# Side-chain swaps in a nanobody designed against a Synergistales acylphosphatase

Target, an acylphosphatase from Synergistales: MMPLKEAYVRVSGIVQGVGYRWQAIQKAESLGLKGWIRNRPDGDVDAILQGEETAVMDMIDWMRKGPPHAVVRNVSVQWSFPVNLFEDFRIRGY

Starting binder, a nanobody (VHH): DVQLQASGGGSVQAGGSLRLSCVASQNILRFYAMGWYRQVPGSQRERVALISSDRTNYAGSVEGRFTISRDNAKNSIYLQMNNLKPEDSAVYYCRALSTRSYWGQGTQVTVSS

Modelled complex:
């Protein structure tokens, strides 16, 4: 699984209280991704996605749609080198 | 500081049933979710089932055969495994999902044909 890629993703819209994190955890795990997902106080959701590049891109594509009741207004992506390696995909608190 | 104790594994013939239990050392209402994962030697752990306060999720391979449940008063989750198949043989791990992940020691399930 080389090379390892990392993306910081921030999602705005109606994305909290709609099962976004619940479905994101399941999707990320199915893609073999590591990292975290978080509800922000401003109503956005953000995440770190670590893994194979195609898996990260597939996850970002899913995040543009979200679960059925989400209304995704904007998705920003910042690619970076992975510095802190994650062993699983988890929830992060703000 | 969170300890998870899994139990209930064992050997059973195909078609049989087992019930796994996992007891947490802290109030499980504080976790985002809890669940069961399994691992065979040489493979990554795979998600079997997750449960939160209002939702459940199952891997496709176990849907309809396994049921995850939660008892908040006992700080426990359970996995009822019915119609077991040899491919269900694995070490089953309990997980508590929060800002950190906590993992139990695992319990072996062996299903013989």
């Amino acid at each position: 699984m080389m090379p390892l890629k990392e993306a910081y993703v921030r999602v705005s819209g109606i994305v909290q209280g709609v099962g976004y994190r619940w479905q994101a955890i399941q999707k990320a795990e199915s893609l073999g991704l590591k990292g975290w997902i978080r509800n922000r106080p401003d109503g956005d959701v953000d995440a770190i996605l670590q893994g194979e590049e195609t898996a990260v891109m597939d996850m970002i594509d899913w995040m543009r749609k979200g679960p059925p009741h989400a209304v995704v207004r904007n998705v920003s992506v910042q690619w970076s080198f992975p510095v802190n390696l994650f062993e699983d995909f988890r929830i992060r608190g703000y | 500081d969170v300890q998870l104790q899994a139990s209930g594994g064992g050997s059973v013939q195909a078609g049989g049933s087992l019930r796994l239990s996992c007891v947490a050392s802290q109030n499980i209402l504080r976790f985002y979710a809890m669940g069961w994962y399994r691992q065979v030697p040489g493979s990554q752990r795979e998600r079997v089932a997750l449960i939160s306060s209002d939702r459940t999720n199952y891997a496709g391979s176990v849907e309809g055969r396994f049921t995850i449940s939660r008892d908040n008063a006992k700080n426990s989750i359970y996995l009822q495994m019915n119609n077991l198949k040899p491919e269900d043989s694995a070490v089953y791990y309990c997980r508590a999902l929060s800002t950190r992940s906590y993992w139990g020691q695992g319990t072996q399930v062996t299903v013989s044909s």

All structures and binding outcomes described here were computed by a model, and none was measured experimentally. Residues are numbered sequentially along each chain, not by an antibody scheme.

The site combined a helical face of the target (R21, W22, I25, Q26, E29) with a stretch of loop and strand from D88 to R92. The nanobody's Y32, in CDR1, and its CDR2 residues L50, S52, R55 and N57 surrounded target W22. Framework Y37 hydrogen-bonded to target E29, and framework R47 formed a salt bridge with it. CDR3 lay along the strand, with R95 pairing with target E29 and D88. Each mutant was built from the running best and compared with it.

## N57I and T99R

In the starting binder, N57 in CDR2 touched target W22 and hydrogen-bonded to Q26, while T99 in CDR3 rested against target R92. The pair of swaps was predicted to worsen binding greatly, and both were discarded.

The model could not place this mutant with confidence. Isoleucine cannot make asparagine's side-chain hydrogen bond, and arginine at 99 would bring a positive charge close to target R92. Either could have been responsible.

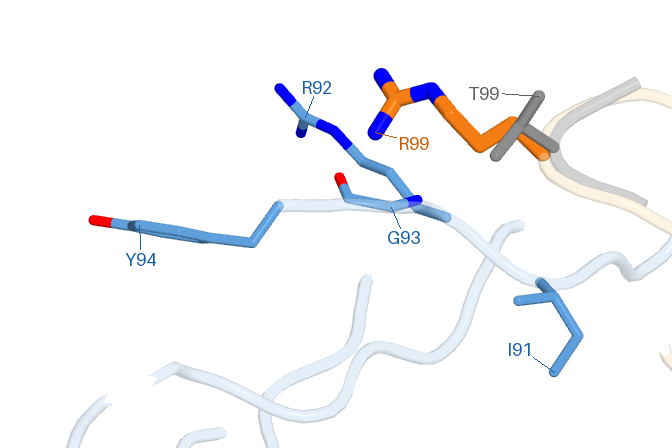
T99R near target I91, R92, G93 and Y94, designs superimposed, with the old side chain gray, the new one orange and target residues blue. Only one of the repeated predictions is pictured each time, with dashes for its possible hydrogen bonds; the discussion ignores those that don't recur across predictions.

## L97I and R100D

Both swaps lay in CDR3, where L97 packed against target I25, R90 and I91, and R100 only grazed R90. According to the model, this mutant likely diminished binding, and it was not kept.

No reliable pose emerged. Isoleucine branches closer to the backbone than leucine, and aspartate reversed the charge at 100, but their effects could not be separated.

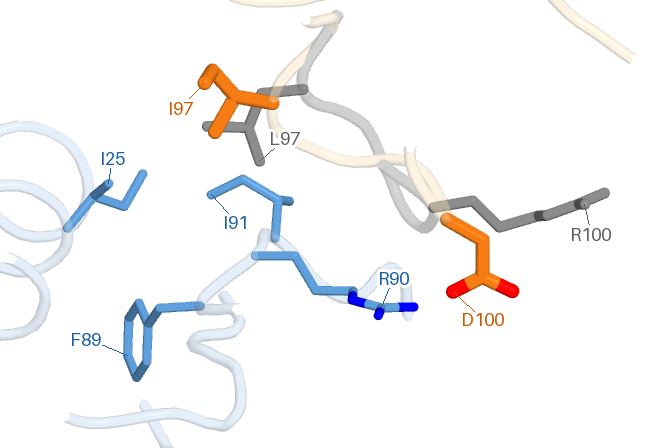
L97I and R100D near target I25, F89, R90 and I91, designs superimposed.

## Y32F and R55K

Binder Y32 lay against target R21, W22, I25 and I91 and hydrogen-bonded to the W22 backbone; R55 in CDR2 also touched W22. With these swaps, the binder's predicted hold on the target tightened, and the mutant became the running best.

F32 kept all four packing partners while giving up the hydrogen bond, and K55 still touched W22. The tyrosine hydroxyl was thus apparently dispensable in this largely nonpolar spot, although the gain could not be assigned to either swap.

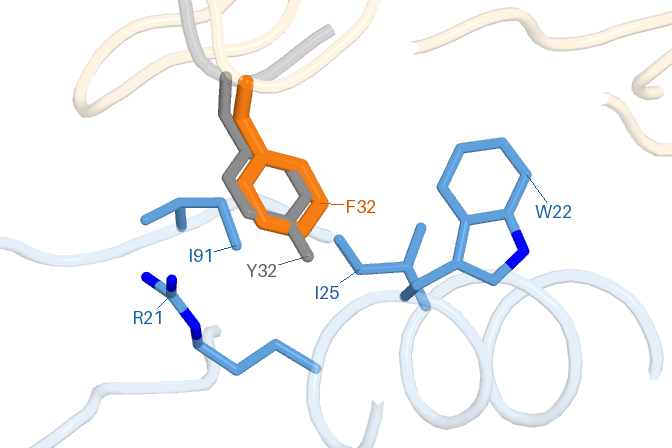
Y32F with target R21, W22, I25 and I91.

## S101R

S101, in CDR3, hydrogen-bonded to target D88. The computed effect of arginine here was unfavorable for binding, so serine stayed.

The nanobody adopted a different pose, in which R101 had no consistent target partner. Although arginine can pair with aspartate, it may have been too long for a spacing that suited serine.

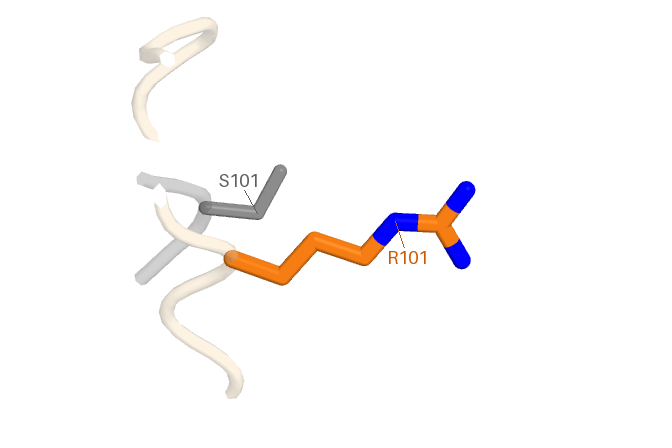
S101R, designs superimposed, with no target residue near enough to be drawn.

## T56I and T99D

T56 in CDR2 only brushed target W22, and T99 in CDR3 leaned on target R92. Predicted binding improved, and both swaps entered the running best.

I56 remained peripheral. D99 kept the R92 contact, made a backbone-to-backbone hydrogen bond with target I91 and bonded to the G93 backbone. Binder R95 also packed against target D88, and S101 gained packing and a hydrogen bond with E87. These changes suggested a better-seated CDR3, perhaps helped by a negative charge near R92, but T99D was not tested alone.

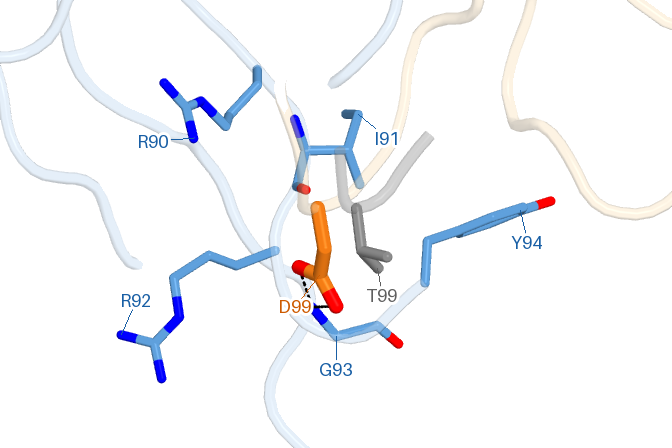
T99D with target R90, I91, R92, G93 and Y94.

## S98D

The backbone of S98, in CDR3, hydrogen-bonded to that of target I91. The model indicated that aspartate likely weakened binding, and the swap was dropped.

D98 barely reached target I91 and R92. Binder D99 lost its own backbone bond to I91, and S101 lost E87; a new hydrogen bond from binder Q44 to target K34 did not compensate. The larger, charged side chain probably kept the loop from lying close to the strand.

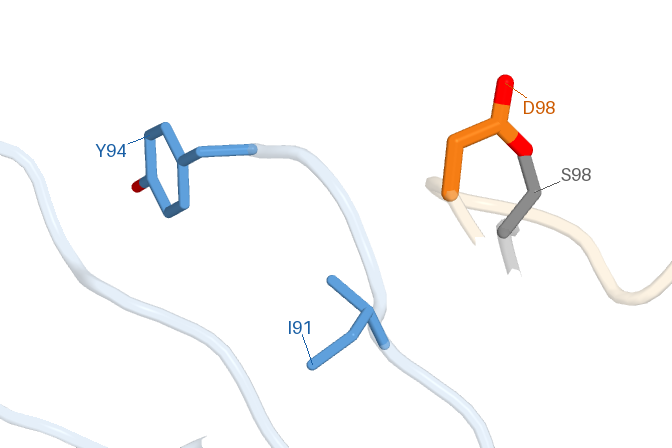
S98D with target I91 and Y94.

## L50I and D99E

L50 in CDR2 packed against target W22, while D99 in CDR3 engaged I91, R92 and G93. With these swaps, the modelled hold loosened sharply, and the running best stood.

The predicted pose was uncertain, although both swaps were chemically conservative. Shifting the branch at 50 may have spoiled the fit to W22, or an extra methylene at 99 may have misplaced the carboxylate.

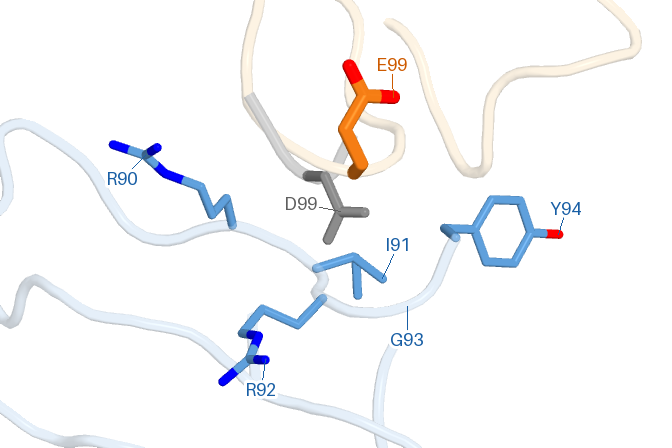
D99E near target R90, I91, R92, G93 and Y94, designs superimposed.

## F32W

In the running best, F32 in CDR1 contacted target R21, W22, I25, I91 and Y94. The predicted effect of tryptophan was strongly unfavorable, and phenylalanine was retained.

The model settled on no trustworthy pose. Since both tyrosine and phenylalanine had fitted, the double ring was probably too bulky for the space between the target's helix and strand.

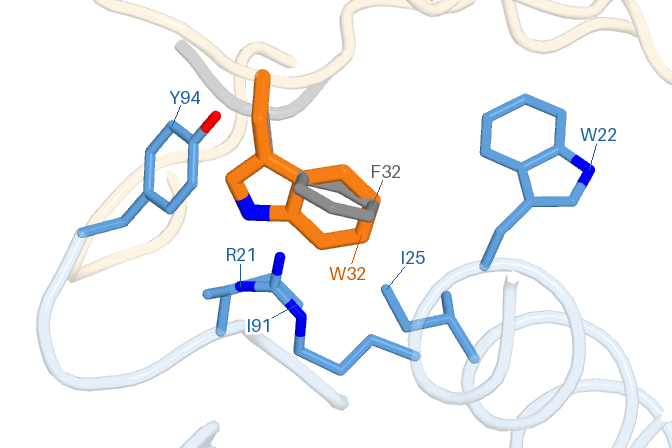
F32W near target R21, W22, I25, I91 and Y94, designs superimposed.

## N57H and L97I

N57 in CDR2 touched target W22 and hydrogen-bonded to Q26, and L97 in CDR3 now packed against I25 and I91. Binding was predicted to worsen, so neither swap was carried forward.

H57 and I97 reproduced their predecessors' contacts, but binder S101 lost its hold on target E87. The local contacts did not explain the decline. L97I had now appeared in two unfavorable mutants, each time with another swap.

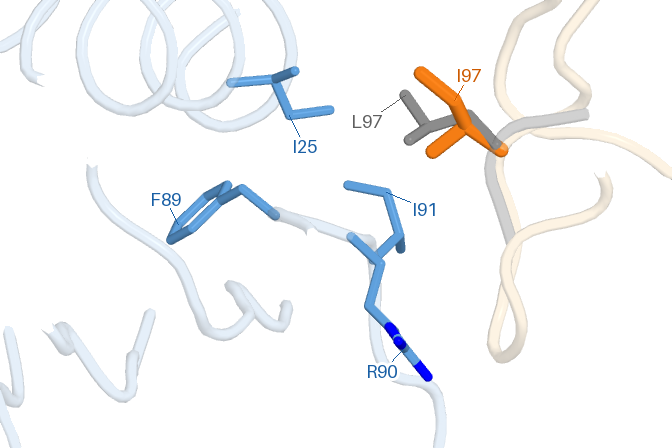
L97I with target I25, F89, R90 and I91.

## S53G and D99R

S53 in CDR2 had no stable target contact, whereas D99 in CDR3 bonded to the backbones of target I91 and G93 and touched R92. By the model's account, this mutant likely diminished binding severely, and it was set aside.

The nanobody moved to another pose, with G53 grazing target M1, M2 and P3, and R99 grazing K34. Repulsion between R99 and target R92 was plausible, as in the earlier mutant with arginine here, though glycine could also have made CDR2 too flexible.

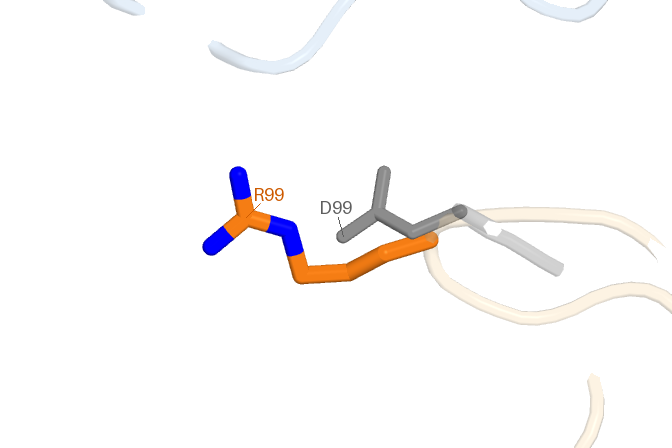
D99R, designs superimposed, with no target residue near enough to be drawn.

## S52E

S52 in CDR2 sat against target W22. With glutamate in its place, the predicted hold loosened greatly, and serine was kept.

No confident placement was found. A long, charged side chain probably could not be accommodated where a small, neutral one had met the tryptophan.

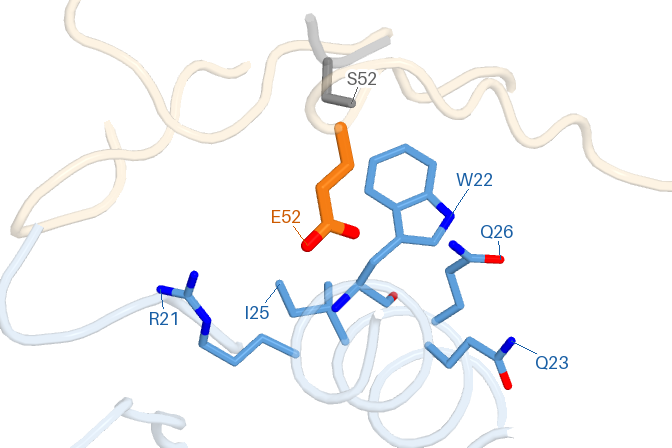
S52E near target R21, W22, Q23, I25 and Q26, designs superimposed.

## F32L and D99P

F32 in CDR1 packed between the target's helix and its I91 and Y94, and D99 in CDR3 was bonded to the I91 and G93 backbones. The computed effect of the two swaps was highly unfavorable, and the running best was unchanged.

The binder took a different pose, with L32 against target M2, L4, G51 and E52, and P99 against target G32. Leucine lacks the flat aromatic face, while proline restricts the backbone and has no amide hydrogen to donate. Either might have undone the original fit.

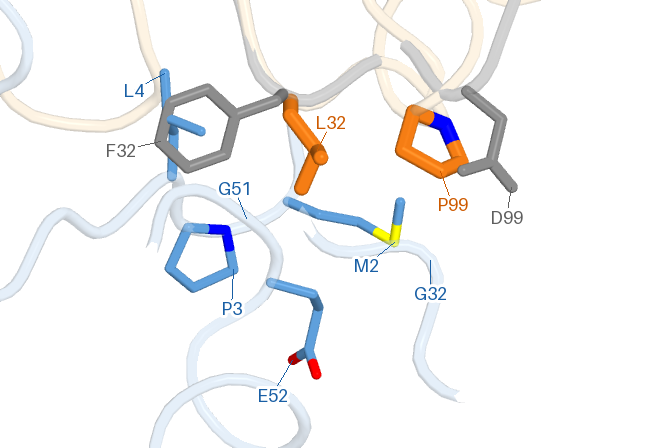
F32L and D99P with target M2, P3, L4, G32, G51 and E52, designs superimposed.

## L97V

L97 in CDR3 packed against target I25 and I91. Predicted binding improved with valine, and this mutant became the running best.

V97 touched only I25, and neighboring S98 gained a hydrogen bond to the backbone of target Y94. Binder F32 lost its contact with I25, and R95 its packing against D88. The shorter side chain may have let CDR3 settle more favorably despite these losses. Isoleucine shares valine's branching but is as large as leucine, so size seemed the likelier explanation.

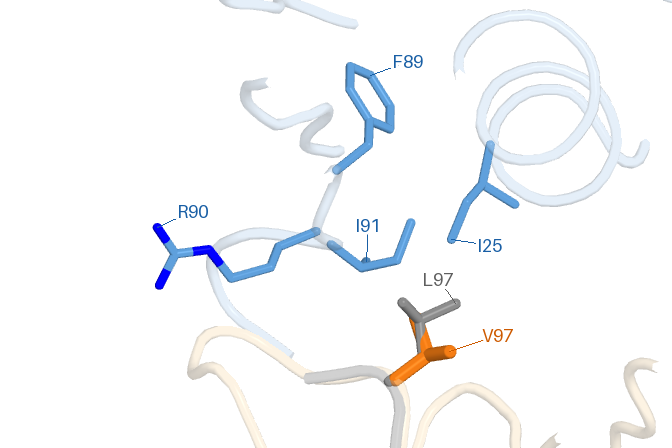
L97V with target I25, F89, R90 and I91.

## K55Y and S98V

K55 in CDR2 touched target W22, and S98 in CDR3 bonded to the backbones of target I91 and Y94. The model suggested that these swaps likely diminished binding greatly, and neither was kept.

The pose could not be assigned reliably. Valine lacks a hydroxyl and, like the aspartate tried earlier, is larger than serine, so it may have disturbed the loop. Tyrosine could equally have crowded W22.

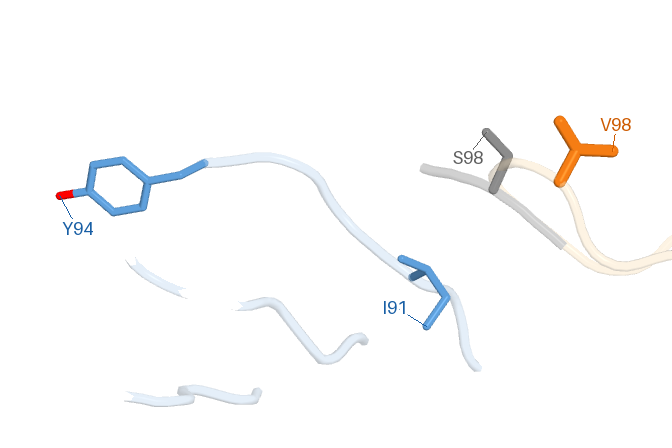
S98V with target I91 and Y94.

## D99H and R100D

In CDR3, D99 shared a backbone hydrogen bond with target I91 and packed against R92, while R100 scarcely touched R90. With these swaps, the computed hold loosened sharply, and both were discarded.

No dependable pose was obtained. Histidine removed the negative charge near target R92, and aspartate at 100 added one that might have been repelled by target E87 and D88. Both mutants containing R100D had lacked a clear pose, but neither isolated it.

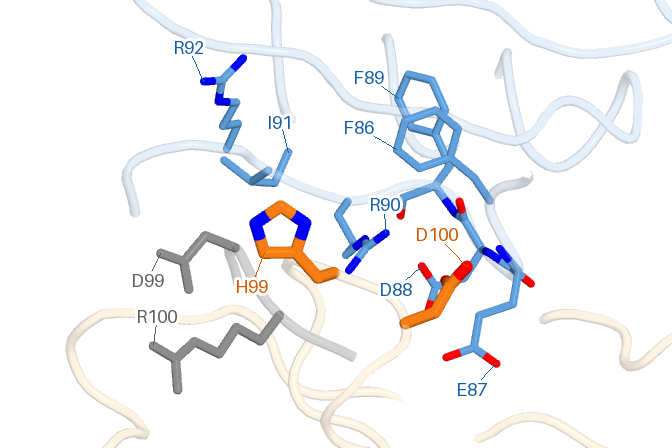
D99H and R100D near target F86 through R92, designs superimposed.

## F32K

F32 in CDR1 now packed against target R21, W22, I91 and Y94. The predicted effect of lysine was strongly unfavorable, and F32 remained.

The model gave no convincing pose. Lysine probably failed to replace the ring's packing, and it would have placed a positive charge beside target R21.

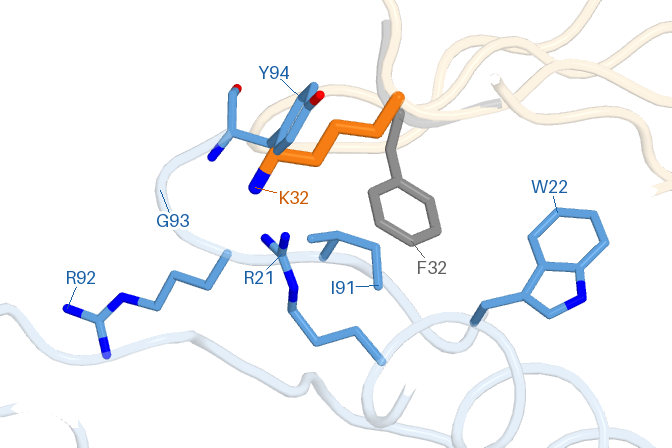
F32K near target R21, W22, I91, R92, G93 and Y94, designs superimposed.

## The final design

The best design overall carried Y32F, R55K, T56I, L97V and T99D. It was predicted to bind far better than the starting nanobody, and its interface was modelled with confidence.

Final sequence: DVQLQASGGGSVQAGGSLRLSCVASQNILRFFAMGWYRQVPGSQRERVALISSDKINYAGSVEGRFTISRDNAKNSIYLQMNNLKPEDSAVYYCRAVSDRSYWGQGTQVTVSS

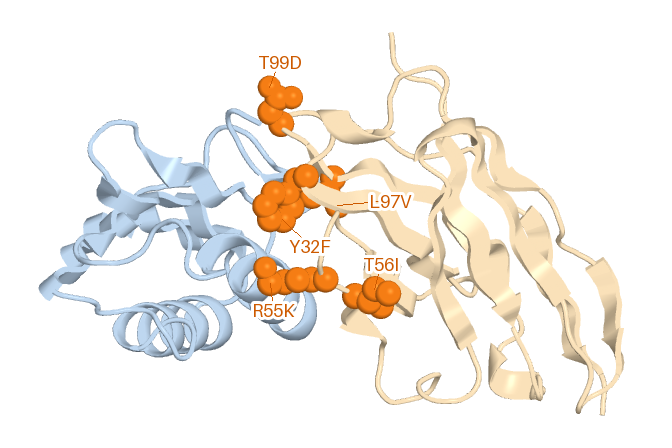
The final complex, with the target pale blue, the binder pale orange and the side chains that differ from the start as orange spheres.

## What the predictions favored at this site

On the helical face, the predictions favored a single aromatic ring at binder position 32, with phenylalanine meeting target R21, W22, I91 and Y94. They also favored a close fit around W22, supplied by L50, small S52, K55 and N57, the last hydrogen-bonding to Q26.

Along the strand, they favored a compact CDR3 able to pair with the target backbone: small, hydrophobic valine at 97 against I25, serine at 98 bonding to I91 and Y94, and aspartate at 99 beside R92. Serine at 101 supplied short hydrogen bonds to target E87 and D88. Binder Y37, R47, R95 and W103 provided further polar or positive partners for target E29 and D88, but were never varied.

The clearest swaps to avoid, each predicted to be unfavorable on its own, were tryptophan or lysine at 32, glutamate at 52, aspartate at 98 and arginine at 101. Arginine, glutamate, histidine or proline at 99, isoleucine at 97 and aspartate at 100 also fared poorly, though only alongside other swaps.